The surface that the binder covers is a mixed one: strands carrying oily leucine, alanine and proline side chains, interrupted by basic residues and bordered by loops that hold several acids. It belongs to a cadherin domain of human protocadherin gamma-A11, and the binder is a nanobody, a single antibody domain. No laboratory result stands behind what follows: the structures and the binding verdicts are all computed.

Target sequence: QEDEVEIKVSEHAIPGARFALPNARDPDVGVNSLQSYQLSPNNYFSLQLRGRTDGAKNPELVLEGSLDREKEAAHLLLLTALDGGDPIRKGAVPIRVVVLDVNDHIPMF

Starting binder sequence: EVQLVESGGGLVQAGGSLRLSCVASGIENSLDSGAWYRQPPGNERDWVATIFDERKNPADSVKGRFTVSRDNAKNTLYLQMNSLEPEDTATYYCWDPKSWIWGQGTLVTVSS

The predicted pose of the binder on its target:
């Protein structure tokens, strides 16, 4: 089982682009009761949750600014999942965002 | 209650070295992961390096010069800074992903 998630993003991606993240597993037996996710502080991505028909929430990265591979070719973020327990239990997974070169374009017609 | 206290900042000449420390107190668990950020004067806070599990991940701008590490027995996160440049001048903050807290910051000034 992988301990790190890799997301590949074109440096030409525009703000508003969304990138799916894996769901955290919740060991609580009674509910799919993850209460929230938190994303480590960063200047490029925000976190949104997309609802599912089974009640689970899918985390997504949302690009908020322009990426520049020459400035930083990879960004390491930490995604923390929090449950609603007492005490609250937390799990974290590293997210490596790899910024792809401009030459990864497909030809235009 | 969780507190992070940075220390080790100061004035250093270009080419020099400093080691920053971040001591965690009141943490229910040991400081087994953590991150360093820095805020240059008049700029936004930028990521510097993260240690997660035993993996060390420096930002490109400091790769090869800065090393993040930890000492679980002392509940302390370190940032070893070598080959310092004036562009490294900033307030350095440690950040704990488990408690979601920042330290107070320690100022590093690199003079030419």
């Amino acid at each position: 089982q992988e301990d790190e998630v890799e997301i590949k993003v074109s440096e030409h991606a525009i703000p508003g682009a969304r990138f799916a993240l894996p769901n955290a597993r919740d060991p609580d037996v009674g509910v799919n009761s993850l209460q929230s996710y938190q994303l480590s502080p960063n200047n490029y991505f925000s976190l949104q949750l997309r609802g599912r028909t089974d009640g689970a929430k899918n985390p997504e990265l949302v690009l908020e600014g322009s990426l520049d591979r020459e400035k930083e070719a990879a960004h390491l973020l930490l995604l923390t999942a929090l449950d609603g327990g007492d005490p609250i239990r937390k799990g974290a997974v590293p997210i490596r965002v790899v910024v792809l070169d401009v030459n990864d374009h497909i030809p235009m017609f | 209650e969780v507190q992070l206290v940075e220390s080790g900042g100061g004035l250093v000449q270009a080419g020099g070295s400093l080691r920053l420390s971040c001591v965690a107190s009141g943490i229910e668990n040991s400081l087994d992961s953590g991150a360093w950020y820095r805020q240059p004067p008049g700029n936004e806070r930028d990521w510097v390096a993260t240690i997660f599990d035993e993996r060390k991940n420096p930002a490109d701008s400091v790769k090869g010069r800065f090393t993040v590490s930890r000492d679980n027995a002392k509940n302390t996160l370190y940032l070893q800074m070598n080959s310092l440049e004036p562009e490294d001048t900033a307030t350095y903050y440690c950040w704990d992903p488990k408690s979601w807290i920042w330290g107070q910051g320690t100022l590093v000034t690199v003079s030419s």

Residue numbers simply count along each chain, so they differ from standard antibody numbering.

In the starting model, three binder regions share the work. In the second binding loop (CDR2), Phe52 lies against target Leu78, Ala92 and Pro94, Thr50 against Leu76, and Arg55 forms a salt bridge with Glu4. Asn57 touches Leu76 and hydrogen-bonds to Arg96. Asp53 sits near target Asp3, an acid beside an acid. In the third loop (CDR3), Trp95 covers Ser40 and Pro41, Pro97 meets Leu78, the backbone of Lys98 hydrogen-bonds to Lys90, and Trp100 rests on Gln38 and Leu39. The framework adds Tyr37 and Trp102 at Pro41, Trp47 at Leu76, a cluster of contacts to Asn43 from Glu44, Arg45 and Asp46, and Asp60 beside Glu72 and Ala73.

The first mutant carries F52V, in CDR2. It is less likely to bind than the starting design, by the model, so Phe52 stays. The phenylalanine touches Leu78, Ala92 and Pro94, while the valine reaches only Pro94. The smaller side chain probably leaves part of this oily patch uncovered. Asp53 also moves out of range of target Asp3, but losing that like-charge pairing does not rescue the mutant.

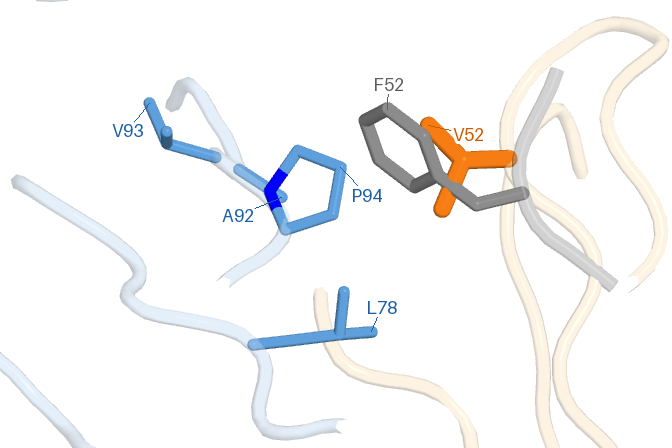
F52V, with the old side chain in gray, the new one in orange and target residues Leu78, Ala92, Val93 and Pro94 in blue. Dashes in these pictures mark polar contacts in a single prediction; a bond that most other predictions lack is treated as absent in the text.

Next comes W95V, in CDR3. By the model, this mutant is much less likely to bind, and Trp95 is kept. The tryptophan spreads over target Ser40 and Pro41. With valine the model settles on no dependable placement, so there are no new contacts to read. A plausible reason is that valine is too small to replace the broad aromatic surface.

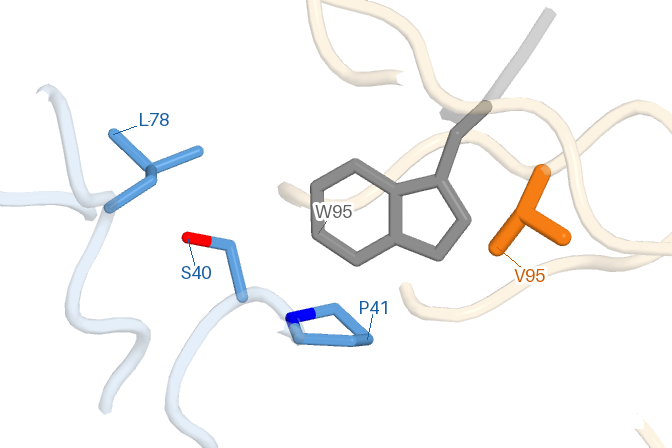
W95V, shown with target residues Ser40, Pro41 and Leu78.

A gentler replacement at the same position is W95F, which keeps an aromatic ring. It too is less likely to bind, by the model, though the drop is smaller than with valine, and Trp95 remains. Phe95 still lies against target Pro41 but no longer touches Ser40. Thr50 picks up a contact with Leu78, which evidently isn't enough. The smaller ring likely covers less of the target than tryptophan does.

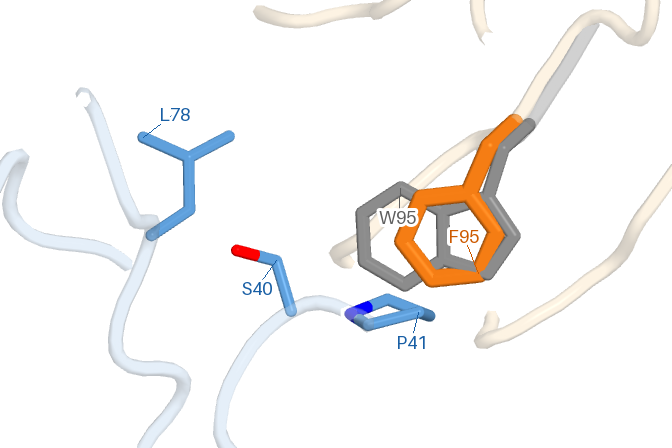
W95F, shown with target residues Ser40, Pro41 and Leu78.

W100Y changes the other large CDR3 tryptophan to a smaller, more polar aromatic. The model rates this mutant much less likely to bind, so the best design so far is unchanged. Trp100 rests on target Gln38 and Leu39; with Tyr100 the predicted complex has no trustworthy arrangement. The loss of aromatic surface may matter here, but without a reliable pose that remains a guess.

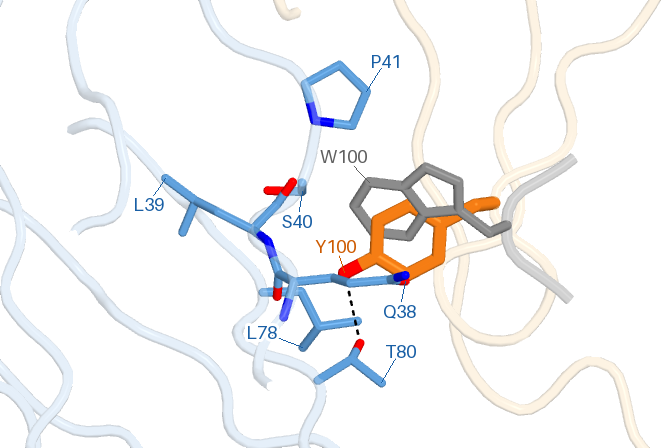
W100Y, shown with target residues Gln38, Leu39, Ser40, Pro41, Leu78 and Thr80.

At the end of CDR2, A59H puts a ring where there was only a methyl group. This mutant is much less likely to bind, by the model, and Ala59 stays. The alanine makes only marginal contact with target Glu72, and the histidine version gives no pose worth interpreting. The added bulk may be hard to accommodate, although the contacts cannot show this.

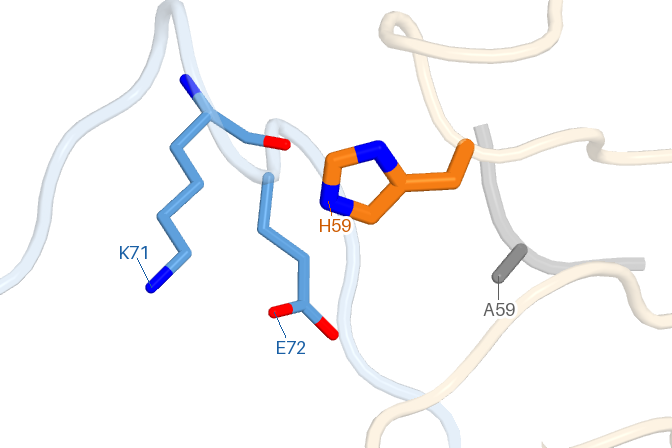
A59H, shown with target residues Lys71 and Glu72.

K98Y exchanges a charged CDR3 side chain for an aromatic one. The mutant is more likely to bind, by the model, and becomes the best design so far, so Tyr98 is carried forward. Lys98 offers target Lys90 a backbone hydrogen bond; Tyr98 instead lies across Thr80, Lys90 and Ala92. Nearby, Thr50 gains contact with Leu78, the backbone of Pro97 hydrogen-bonds to Thr80, and Trp100 touches the binder's own Tyr37. Removing a positive charge beside Lys90 while adding a ring probably helps.

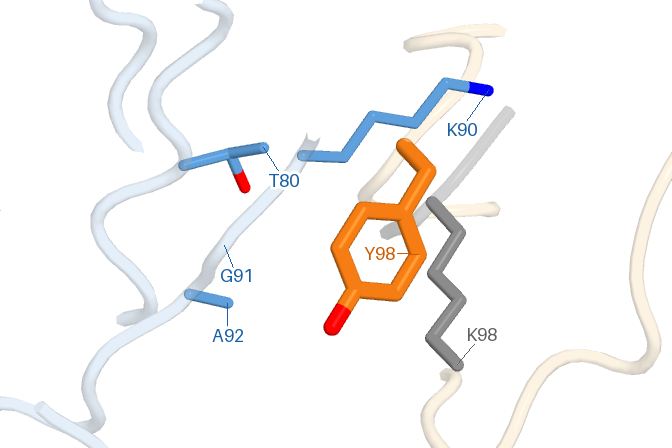
K98Y, shown with target residues Thr80, Lys90, Gly91 and Ala92.

Y98R then returns a positive charge to that position. Compared with the Tyr98 design, it is less likely to bind, by the model, and Tyr98 is retained. The broad contact with target Thr80, Lys90 and Ala92 shrinks to a graze against Lys90. The Thr50 contact with Leu78 and the Pro97 backbone hydrogen bond to Thr80 disappear too. Like charges facing each other offer a likely explanation, consistent with the step from lysine to tyrosine.

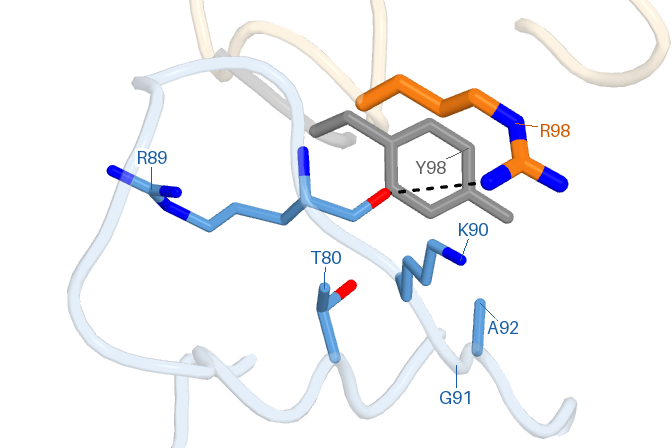
Y98R, shown with target residues Thr80, Arg89, Lys90, Gly91 and Ala92.

R55F replaces a basic CDR2 side chain with an oily ring. By the model's ranking, this makes binding less likely, and Arg55 stays. The arginine forms a salt bridge with target Glu4; the phenylalanine still lies against Glu4 but has no charge to offer it. Losing that attraction between opposite charges is the probable cost.

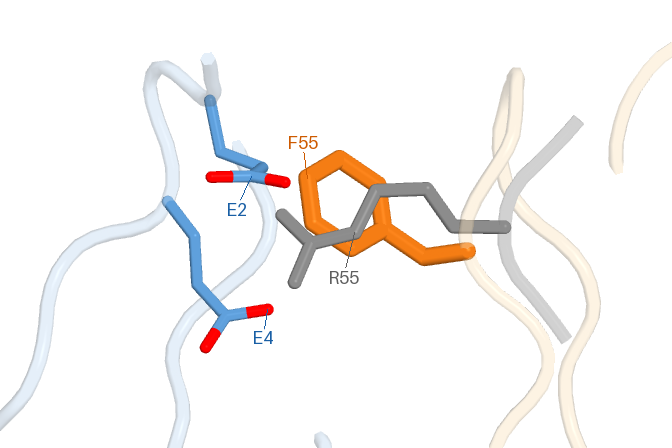
R55F, shown with target residues Glu2 and Glu4.

P97N brings a polar side chain into the middle of CDR3. The model finds this mutant more likely to bind than the Tyr98 design, so Asn97 joins Tyr98 in the best design so far. Pro97 touches target Leu78 and hydrogen-bonds to Thr80 through its backbone. Asn97 keeps the Leu78 contact and reaches Thr80 with its side chain. The surroundings shift both ways: Tyr98 regains a backbone hydrogen bond to Lys90 but leaves Ala92, Trp100 touches Leu39, Trp95 loses Ser40, Thr50 loses Leu78, and Asp53 again sits near Asp3. The side-chain hydrogen bond is a reasonable candidate for the gain.

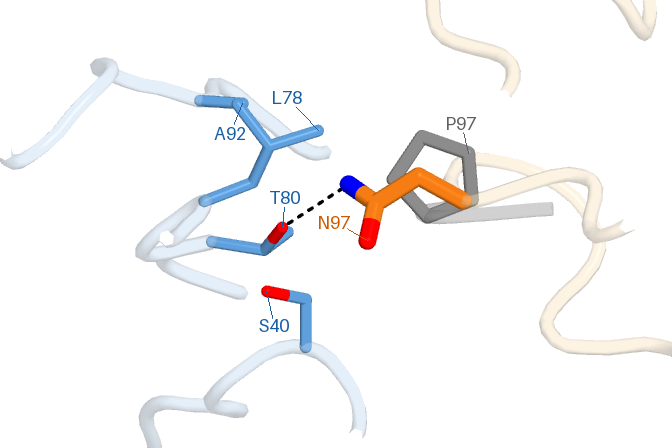
P97N, shown with target residues Ser40, Leu78, Thr80 and Ala92.

R55Y tests an aromatic that can also form hydrogen bonds. Even so, the mutant is less likely to bind, by the model, and Arg55 is kept. In the current best design, Arg55 forms its salt bridge with target Asp3. Tyr55 hydrogen-bonds to Glu4 and touches both Glu4 and Leu76, so it has contacts of its own. As with phenylalanine, what is missing is a positive charge among acids, which probably outweighs them.

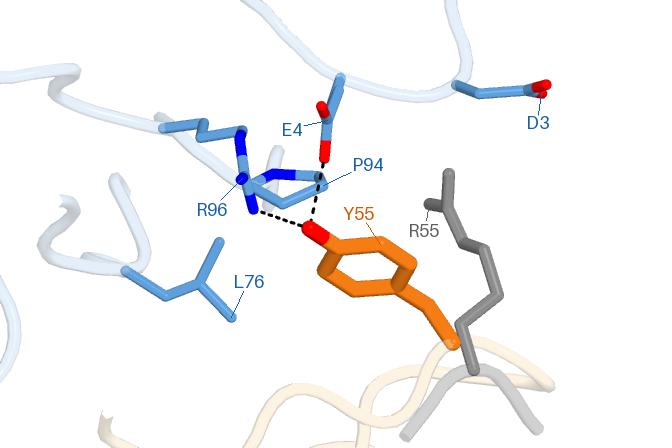
R55Y, shown with target residues Asp3, Glu4, Leu76, Pro94 and Arg96.

T50S removes a single methyl group from CDR2. For so small a replacement the effect is large: the mutant is much less likely to bind, by the model, and Thr50 stays. Threonine rests against target Leu76, whereas serine scarcely reaches it. The lost methyl probably weakens this oily contact, though that alone seems a thin explanation for so large a drop.

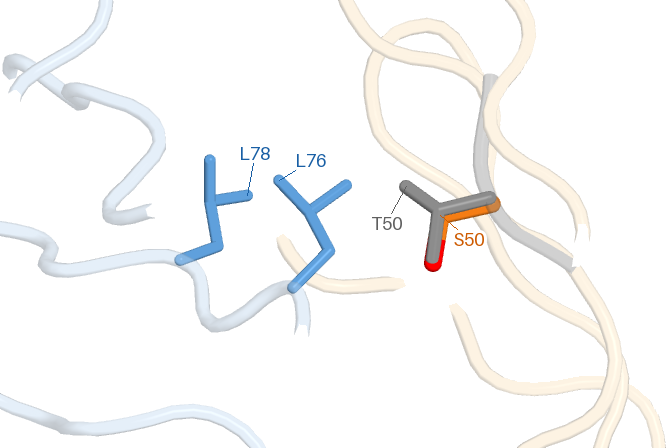
T50S, shown with target residues Leu76 and Leu78.

F52Q puts a polar side chain where the phenylalanine sits. It leaves the design much less likely to bind, by the model, so Phe52 remains. Gln52 hydrogen-bonds to the backbone of target Ala92 and still touches Pro94, but the contact with Leu78 is gone. Arg55 also gives up its salt bridge with Asp3 and merely lies against Glu4. A polar chain is likely a poor match for this oily patch, even with a new hydrogen bond.

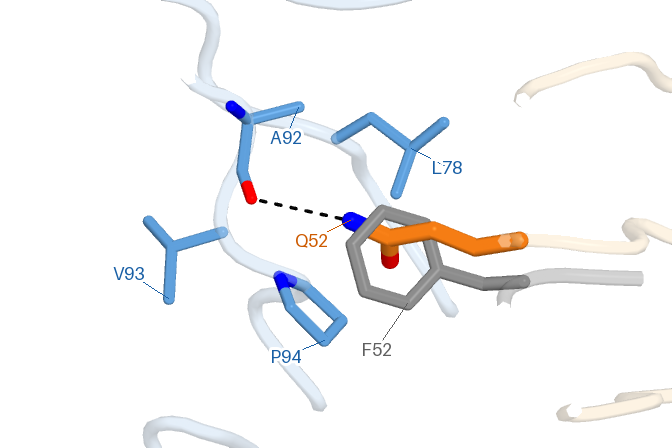
F52Q, shown with target residues Leu78, Ala92, Val93 and Pro94.

Y98D swaps the CDR3 ring for a short acid. Here the mutant is about as likely to bind as the best design so far, by the model, and since it brings no gain, Tyr98 stays. The backbone hydrogen bond to target Lys90 survives, while the tyrosine's packing against Lys90 is lost. A negative charge near a lysine may compensate for the missing ring, although no salt bridge appears in the model.

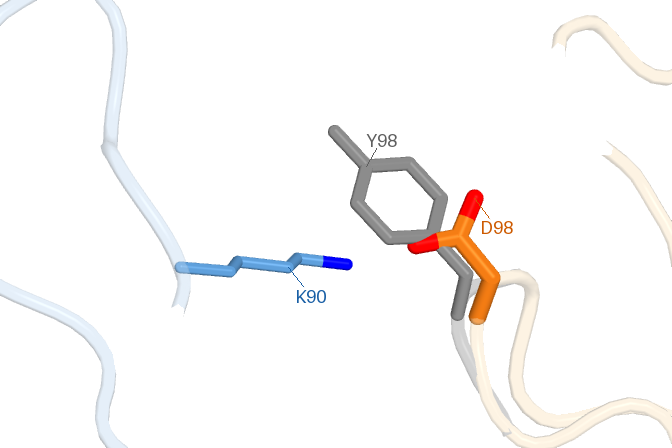
Y98D, shown with target residue Lys90.

N97A trims the asparagine to a methyl group. The result is a mutant much less likely to bind, by the model, and Asn97 is kept. Asn97 touches target Leu78 and hydrogen-bonds to Thr80 with its side chain; Ala97 loses both, keeping only a backbone hydrogen bond to Thr80. New contacts from Thr50 to Leu78, Trp95 to Ser40 and Trp100 to Thr80 don't make up for this. Alanine is probably too small and too plain for the spot.

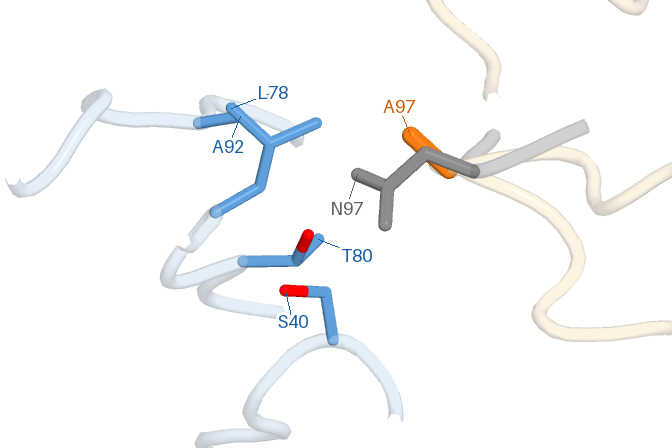
N97A, shown with target residues Ser40, Leu78, Thr80 and Ala92.

W95R returns to the first CDR3 tryptophan, now with a long, charged replacement. Binding becomes much less likely, by the model, and Trp95 stays. In the best design so far it lies against target Pro41; with arginine, no reliable pose emerges. A charged chain is presumably a poor stand-in for a broad aromatic next to proline.

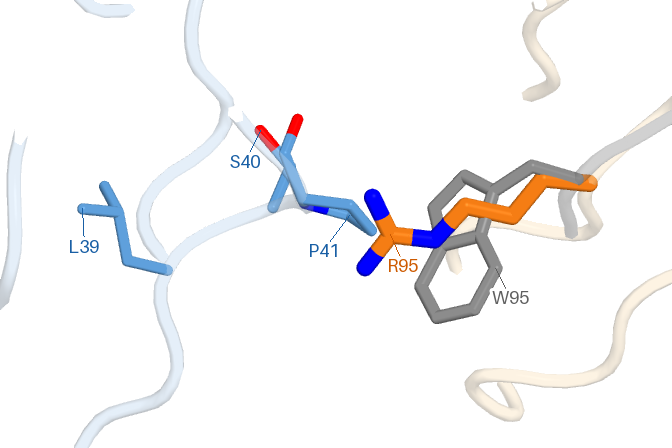
W95R, with the mutant laid onto the earlier design's pose, beside target residues Leu39, Ser40 and Pro41.

W95S goes to the small, polar extreme at the same position. This mutant, too, is much less likely to bind, by the model, and Trp95 is kept. The contact with target Pro41 has no dependable successor, as the model again fails to place the complex with confidence. Serine offers very little surface, which fits the pattern seen with valine.

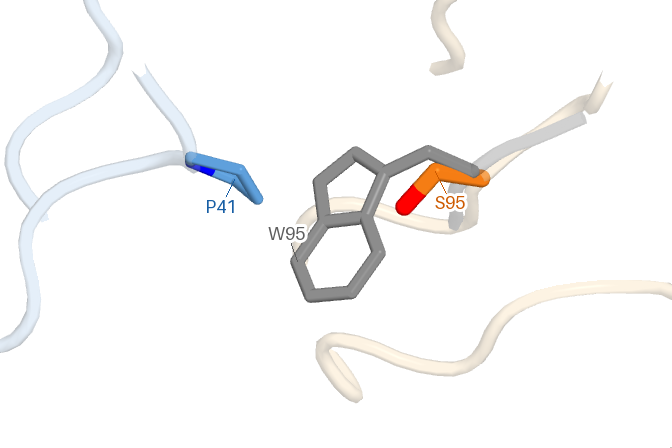
W95S, with the mutant laid onto the earlier design's pose, beside target residue Pro41.

F52L keeps the CDR2 side chain oily but gives up its ring. The mutant is less likely to bind, by the model, and Phe52 holds its place. Leu52 touches only target Pro94, missing Leu78 and Ala92, and the Arg55 salt bridge with Asp3 is lost as well. Oily character alone seems insufficient; the larger aromatic probably covers the patch better.

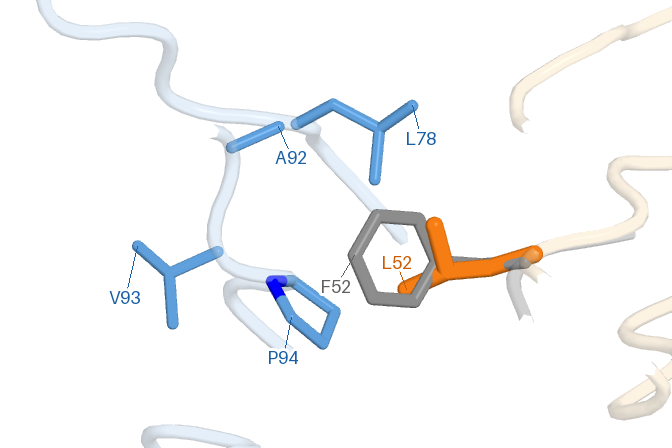
F52L, shown with target residues Leu78, Ala92, Val93 and Pro94.

A59M places a long, flexible, oily chain at the edge of CDR2. It is less likely to bind, by the model, and Ala59 stays. Both alanine and methionine only skim target Glu72, so the contacts do not explain the drop. Extra size is the one feature methionine shares with histidine here.

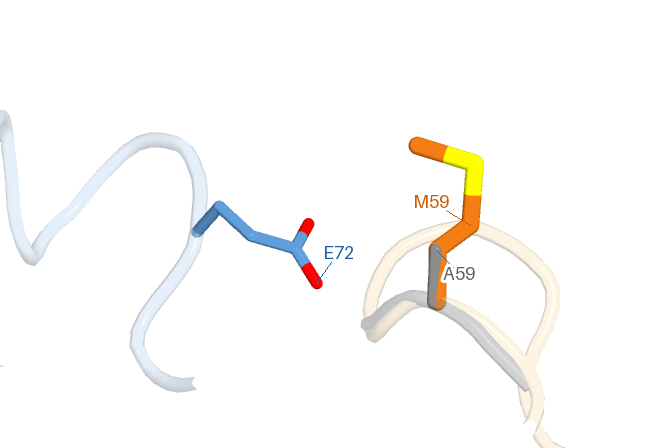
A59M, shown with target residue Glu72.

The overall best is therefore the starting design with K98Y and P97N together. It is far more likely to bind than the starting design, by the model, and its predicted interface is a confident one.

Best binder sequence: EVQLVESGGGLVQAGGSLRLSCVASGIENSLDSGAWYRQPPGNERDWVATIFDERKNPADSVKGRFTVSRDNAKNTLYLQMNSLEPEDTATYYCWDNYSWIWGQGTLVTVSS

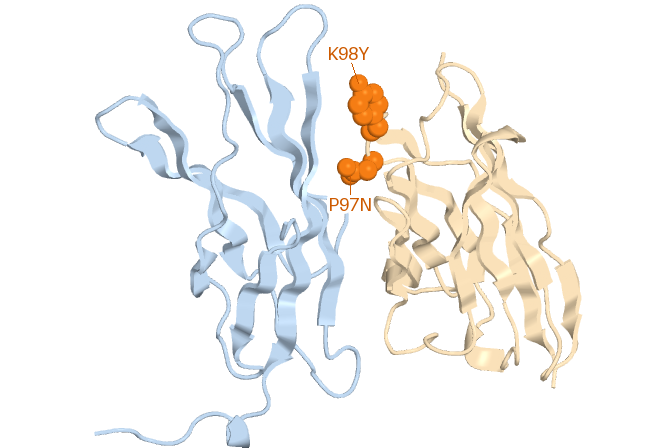
The whole complex, with the target in pale blue, the binder in pale orange and the side chains that differ from the start, Asn97 and Tyr98, as orange spheres.

What the predictions favor on this target is broad aromatic cover over its oily patches, with polar and charged groups placed where they have partners. Position 52 favors phenylalanine against Leu78, Ala92 and Pro94; smaller or polar chains fall short. Position 95 favors tryptophan at Pro41, with phenylalanine a weaker substitute and small or charged chains worse. Tryptophan is also preferred at 100, though only tyrosine challenges it. Position 50 favors threonine over serine beside Leu76.

Near the acids Asp3 and Glu4, position 55 favors arginine; aromatic rings there lose the salt bridge. Position 97 favors asparagine, which can touch Leu78 and hydrogen-bond to Thr80, over proline and especially alanine. At 98, beside Lys90, tyrosine and aspartate are rated about equal, and both lysine and arginine look best avoided, although neighboring contacts shift with these replacements. Position 59 is best left small, for reasons the contacts do not reveal. The framework contacts at Pro41, Asn43 and Glu72 recur in the best model, but none of them is tested here, so their importance remains open.